How does a small protein hold on to a surface that is part exposed backbone, part grease and part charge? This site, on a sialate O-acetylesterase domain-containing protein from Eucalyptus grandis, offers a strand edge for hydrogen bonding beside a helix with both hydrophobic and polar side chains. A 68-residue minibinder meets them with a strand and a helix of its own. All structures and binding effects here are computed, not measured.

Target: MVSRATAAVKSGGTIRALLWYQGESDTVVQADAEAYRTNMEKLIGDIRTDLNSPSLLIIQVALASGEGKFVDTVRSAQLGITLPNVKCVDAKGLDLKRDRLHLTTTSQVRLGSMLADAFLASR

Starting binder: SDEEEKEFLKELKAAIFQFIKKVLEQGQDSLFIFVRQLPDGKISVLIVRVDEDVQEFLKELEKLIKDE

Predicted complex (target, then binder):
Amino acid sequence: MVSRATAAVKSGGTIRALLWYQGESDTVVQADAEAYRTNMEKLIGDIRTDLNSPSLLIIQVALASGEGKFVDTVRSAQLGITLPNVKCVDAKGLDLKRDRLHLTTTSQVRLGSMLADAFLASR
Amino acid sequence: SDEEEKEFLKELKAAIFQFIKKVLEQGQDSLFIFVRQLPDGKISVLIVRVDEDVQEFLKELEKLIKDE
Repeated sequence: MVSRATAAVKSGGTIRALLWYQGESDTVVQADAEAYRTNMEKLIGDIRTDLNSPSLLIIQVALASGEGKFVDTVRSAQLGITLPNVKCVDAKGLDLKRDRLHLTTTSQVRLGSMLADAFLASR
Repeated sequence: SDEEEKEFLKELKAAIFQFIKKVLEQGQDSLFIFVRQLPDGKISVLIVRVDEDVQEFLKELEKLIKDE
């Protein structure tokens, strides 16, 4: 990730935001879910350091679903991060496919719009 | 499977398309990093450049979305 992003900046352009939608697998094991906030905060710090972008806007998606039973624990971690310039968009309530895990195409489009609104509001 | 991953990527690209469409007027030479976990558990990282070529990107993405 970092090397490809650094190469893209050398070719022109400024990194405006990183949009993060991950965590469904962290809902399976209680220890993983309980560690999510600390792990994510460390990861954000490492990303910002590696990209030389200490104020990099991070927009995290709070889970709509998860592979295990600790969905609310991971969601609480995602919604509870208070680092500067870290925002959270909540995917809860968006329609899921029959697998009860992945968003429908219509919900994906809506999520894209929600992410754009969060970015525009953060400028 | 490869077919599940292809369909998931089309859906992820639909979210990215809507995002780019809404932010298009806000910056030239802007880079956005999208990070998403794939169904196989691997992490997908997409770096999208918003520049003079973005219209071609949006047209290609629209084709993929319509094939669903």

Each trial changes the best design so far and is compared with it. Substitutions are always in the binder.

What does F8Q+A15K do to the binder's first helix? F8 rests against target H102, and A15 against target Q108.

Prediction: Computed binding goes down sharply, with no reliable docking. Losing the ring or adding a long, charged side chain could be responsible.

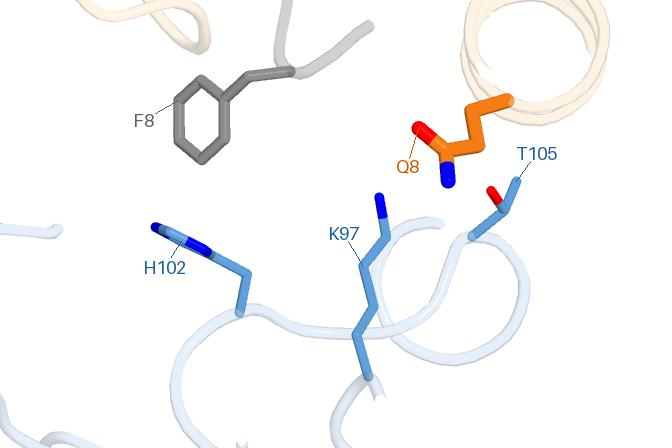
F8Q near target K97, H102 and T105, with the old side chain gray, the new one orange and target residues blue. The close-ups each come from a single predicted structure, whose polar contacts are dashed; the discussion ignores those that don't recur across predictions.

How does S30F+F32Q fare? S30 hydrogen-bonds to target R16, while F32 lies against target R16, A17, L19 and F119.

Prediction: It badly underperforms in silico and finds no convincing position. Glutamine probably covers that largely hydrophobic patch poorly, and F30 may crowd the loop.

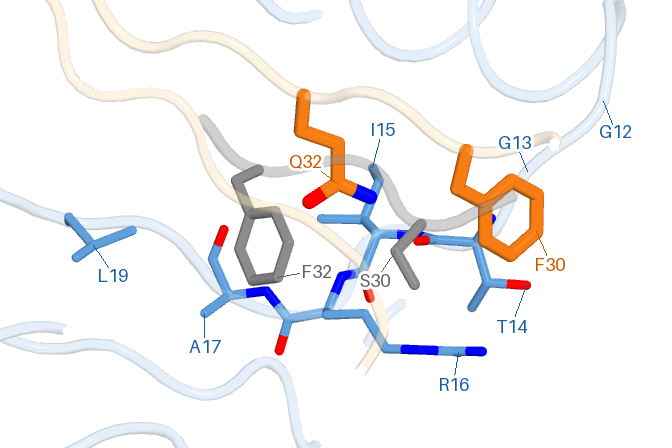
S30F and F32Q beside target R16, A17 and L19.

What about E11L+L31F+R36Y? E11 and R36 form salt bridges with target K97 and E24, respectively. L31 nestles among target A8, V9 and G13 through I15.

Prediction: Predicted affinity is far lower, and the placement is uncertain. The replacements cannot form salt bridges, and F31 may be too bulky.

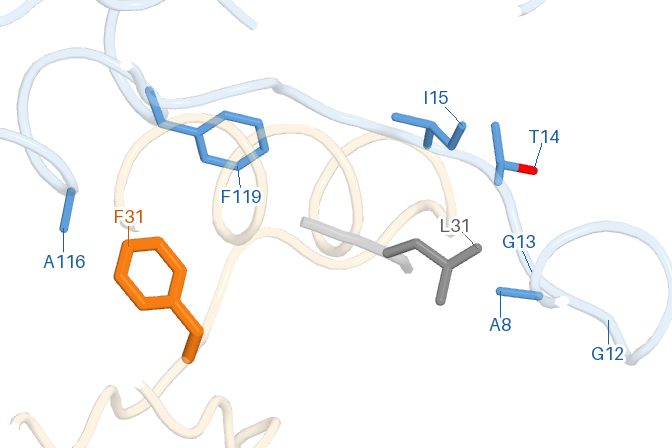
L31F near target A8, G13, T14 and I15.

Where does F19S+I43L lead? F19 sits among target L19, G112, L115, A116 and F119, whereas I43 only grazes target Q22.

Prediction: The variant is expected to be a much weaker binder, with no dependable fit. Serine likely leaves the hydrophobic hollow unfilled.

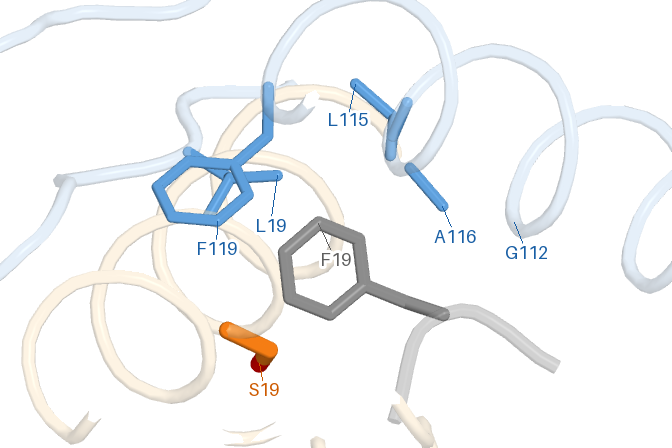
F19S among target L19, L115, A116 and F119.

And F19I+I33E? F19 occupies that same hollow. I33 touches target I15 and L18 while pairing its backbone with the target's strand.

Prediction: The pair is predicted to be very harmful, leaving docking unresolved. Burying glutamate should be costly, and isoleucine may not match the ring's shape.

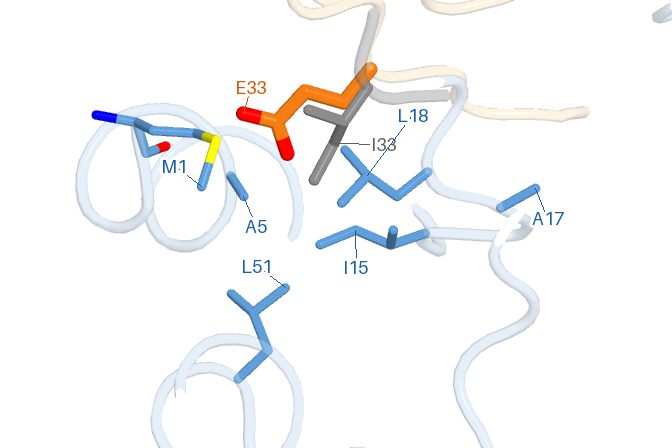
I33E near target I15, A17 and L18.

What follows from A14L+Q18N+Q37I? A14 brushes target V109, Q18 lies across target V109, G112 and S113, and Q37 touches target Q22 and hydrogen-bonds to target S25.

Prediction: Computed binding drops steeply, and no trustworthy complex emerges. Crowding at 14, shorter reach at 18 and a lost hydrogen bond at 37 are all plausible causes.

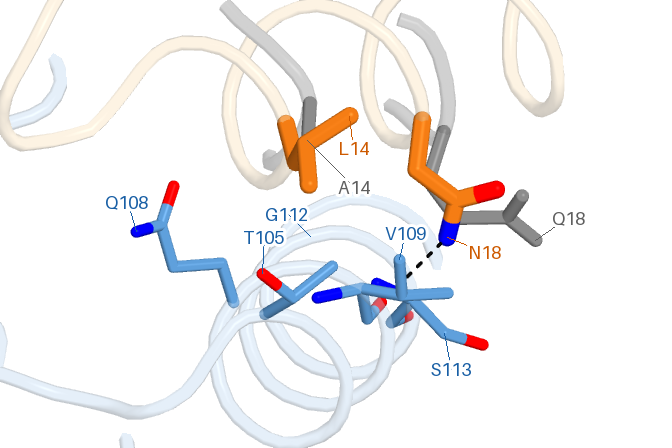
A14L and Q18N facing target Q108, V109, G112 and S113.

How does the binder respond to F19A+Q26R+I43F? F19 fills the hollow, Q26 touches target L120 and hydrogen-bonds to target R123, and I43 skims target Q22.

Prediction: Predicted affinity is much lower. The binder sits differently, with F43 against target F119 and neither A19 nor R26 in lasting contact. An emptied hollow and repulsion from target R123 may disfavor the original arrangement.

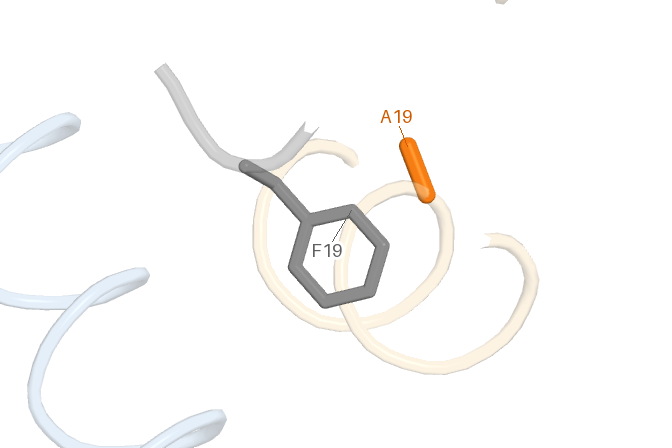
A close-up of F19A.

What happens with E11D+F32L+I47D? E11 pairs with target K97, F32 covers the patch around target L19 and F119, and I47 leans on target R4 and A5.

Prediction: The trio underperforms heavily in silico, without a credible binding position. Shorter side chains may fall short at 11 and 32, while D47 gives up a nonpolar contact.

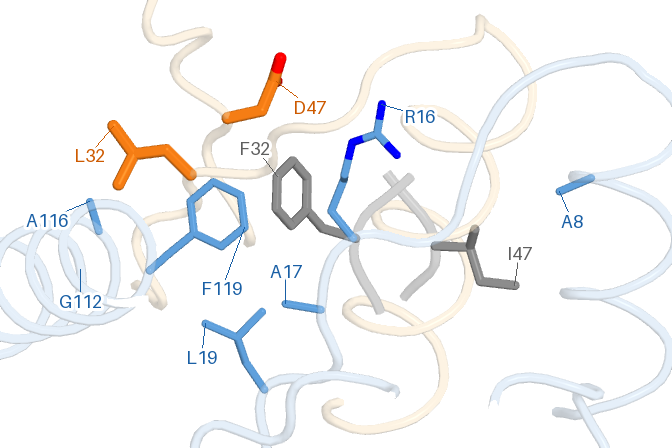
F32L and I47D, with target A8, R16, L19 and F119.

What does F19W+I33F bring? F19 sits by target L115 and F119, and I33 by target I15 and L18.

Prediction: Computed binding goes far down, and the docking is unreliable. Both replacements are larger, so fit probably matters here as well as hydrophobicity.

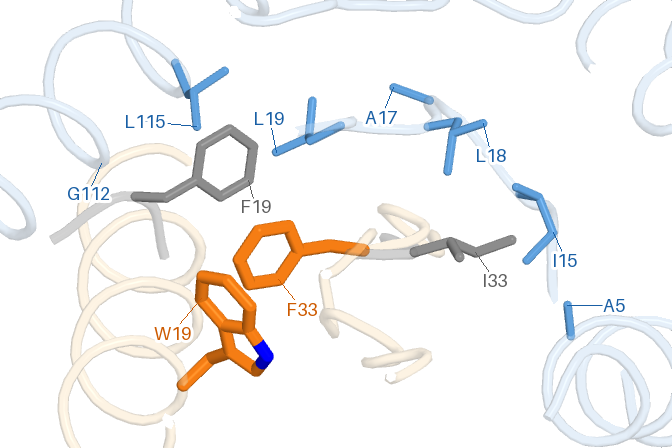
F19W and I33F near target I15, L18, L19 and L115.

How about L12N+V23L+Q37E? L12 grazes target Q108, V23 meets target A116, F119 and L120, and Q37 contacts target Q22 and S25.

Prediction: This is expected to be a stronger binder, and all three substitutions carry forward. E37 hydrogen-bonds to target Q22 and S25 and to the backbone of target G23 through S25. N12 remains peripheral, and L23 touches target F119 and L120. Backbone NH groups suit a carboxylate, which may offset repulsion from target E24 and E67, though E37's contribution is not isolated.

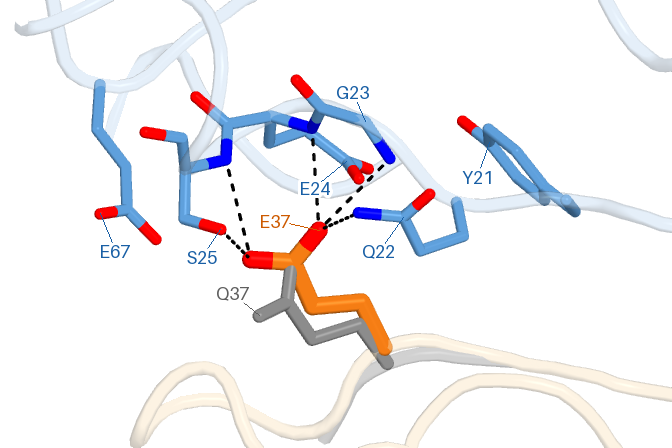
Q37E beside target Q22, G23, E24, S25 and E67.

What comes of E11R+V35L? E11 pairs with target K97 and also contacts target H102 and Q108. V35, in the paired strand, touches target L18 and W20.

Prediction: Predicted affinity is far lower, with no settled placement. Arginine could repel target K97, and leucine lacks the beta branching that favors strands.

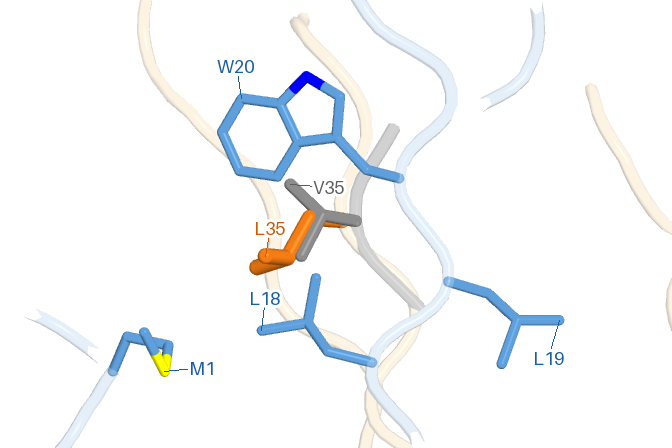
V35L near target L18, L19 and W20.

What is the effect of A14G+L31D? A14 now touches and hydrogen-bonds to target Q108. L31 contacts target A8, V9 and G13 through I15, with backbone bonds to target T14 and R16.

Prediction: The pair outperforms in silico and is kept. Binder K13 and A15 join G14 in backbone hydrogen bonds to target Q108, and binder I65 reaches target T105, suggesting that glycine allows a closer approach. D31 holds on to target I15 and R16 but loses other contacts, so its role is unclear.

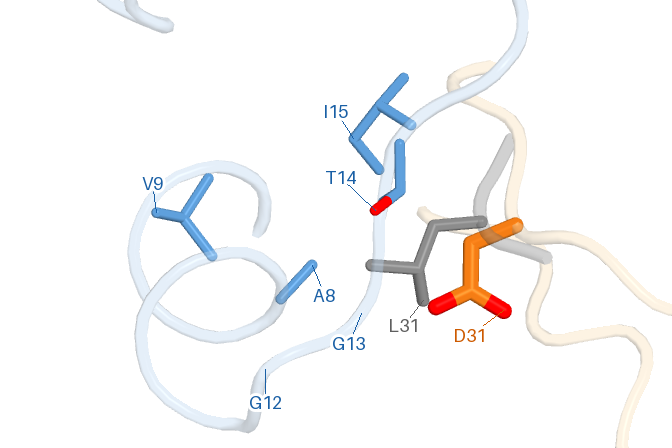
L31D near target A8, V9, G13, T14 and I15.

How does Q28L+D31W turn out? Q28 touches target F119 and hydrogen-bonds to target R123, while D31 sits by target I15 and R16.

Prediction: Computed binding falls a long way, and no reliable complex forms. Leucine cannot make that hydrogen bond, and tryptophan, like phenylalanine earlier, may overfill position 31.

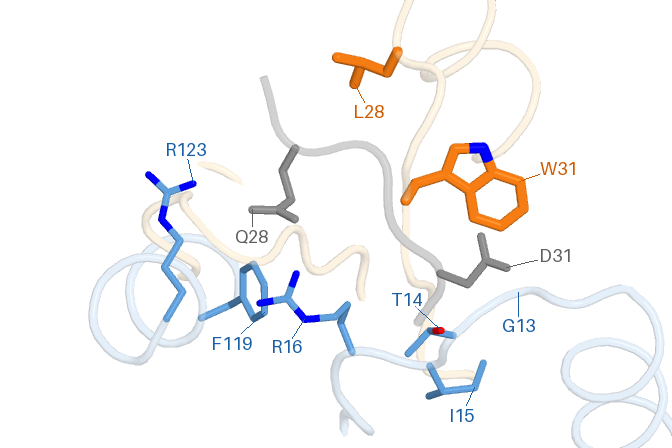
Q28L and D31W near target I15, R16, F119 and R123.

What about G14Y+Q18W? G14 bonds through its backbone to target Q108, and Q18 spans target V109, G112 and S113.

Prediction: These substitutions are predicted to be strongly harmful. Y14 touches target T105 and Q108, but W18 keeps only target V109, and binder K13 and A15 lose their bonds to target Q108. The rings may prop the helices apart.

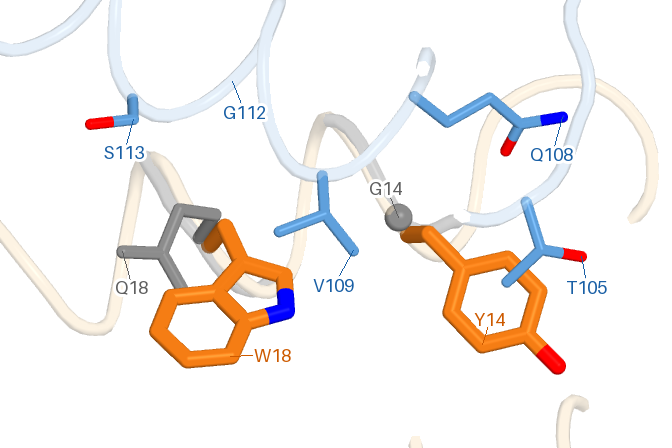
G14Y and Q18W facing target T105, Q108, V109 and S113.

Where does Q18M+S30G take the design? Q18 lies over target V109, G112 and S113, and S30 rests against target R16.

Prediction: Computed binding goes up, making this the best design so far. M18 keeps the same neighbors, and its slim, nonpolar chain may suit that shallow surface. G30 makes only glancing contact, but binder Q28 and D29 gain hydrogen bonds to target R16, perhaps through a more flexible loop. Either substitution could account for the gain.

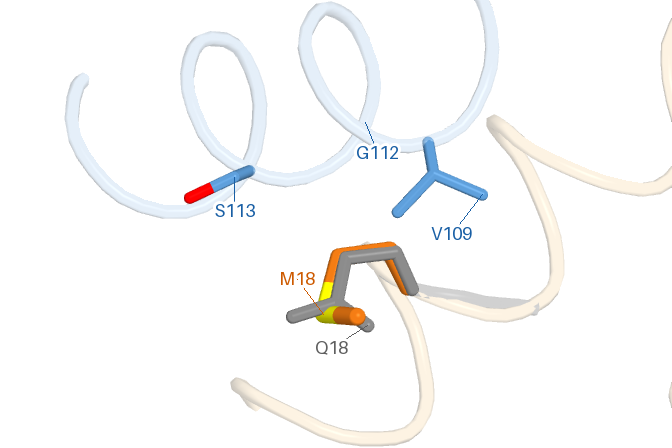
Q18M over target V109, G112 and S113.

What does A15I+V35T+P39D do? A15 contacts target Q108, V35 touches target L18 and W20, and P39 has no persistent partner.

Prediction: The set is predicted to be harmless but no help, and is not kept. I15 reaches target Y21 and L111 but loses its backbone bond to target Q108, possibly an even trade. T35, shaped much like valine, retains its neighbors, and D39 stays clear of the target.

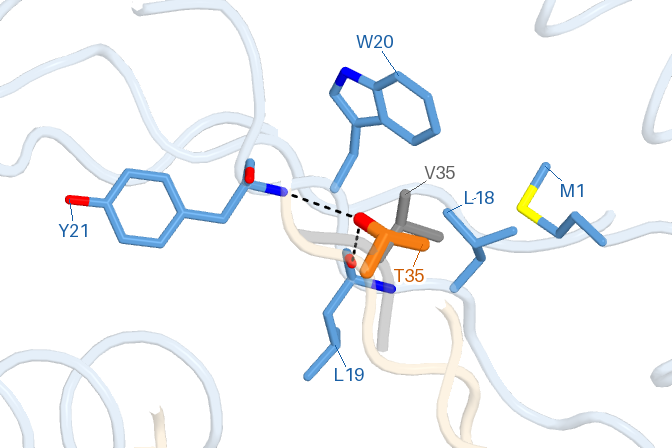
V35T beside target L18, L19, W20 and Y21.

The overall best design combines L12N+A14G+Q18M+V23L+S30G+L31D+Q37E. It has a confidently modelled interface and is expected to be a much stronger binder than the start.

Final binder: SDEEEKEFLKENKGAIFMFIKKLLEQGQDGDFIFVRELPDGKISVLIVRVDEDVQEFLKELEKLIKDE

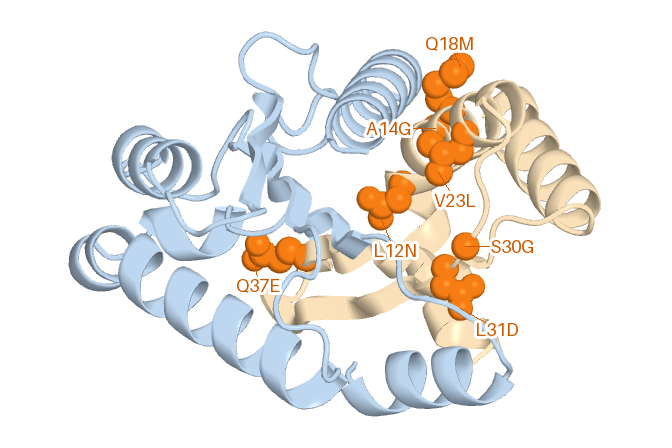
The final complex, with the target pale blue, the binder pale orange and the changed side chains as orange spheres.

So what does this target want? Because substitutions came in groups, each preference is an inference. The predictions favor a binder strand paired with target T14 through Y21, with phenylalanine at binder position 32, isoleucine at 33 and a small beta-branched residue at 35. On the binder's helix, they favor F19 in the hydrophobic hollow, glycine at 14 near target Q108 and slender methionine at 18.

Around that core, the best computed design uses a flexible G30, places E37 against the target's G23 to S25 backbone, and pairs binder E11, K22 and R36 with target K97, D117 and E24, respectively. The predictions argue against bulk at binder positions 14, 30 and 31, a large ring at 18, charge or a ring at 33, and every replacement tried for E11, F19 and F32.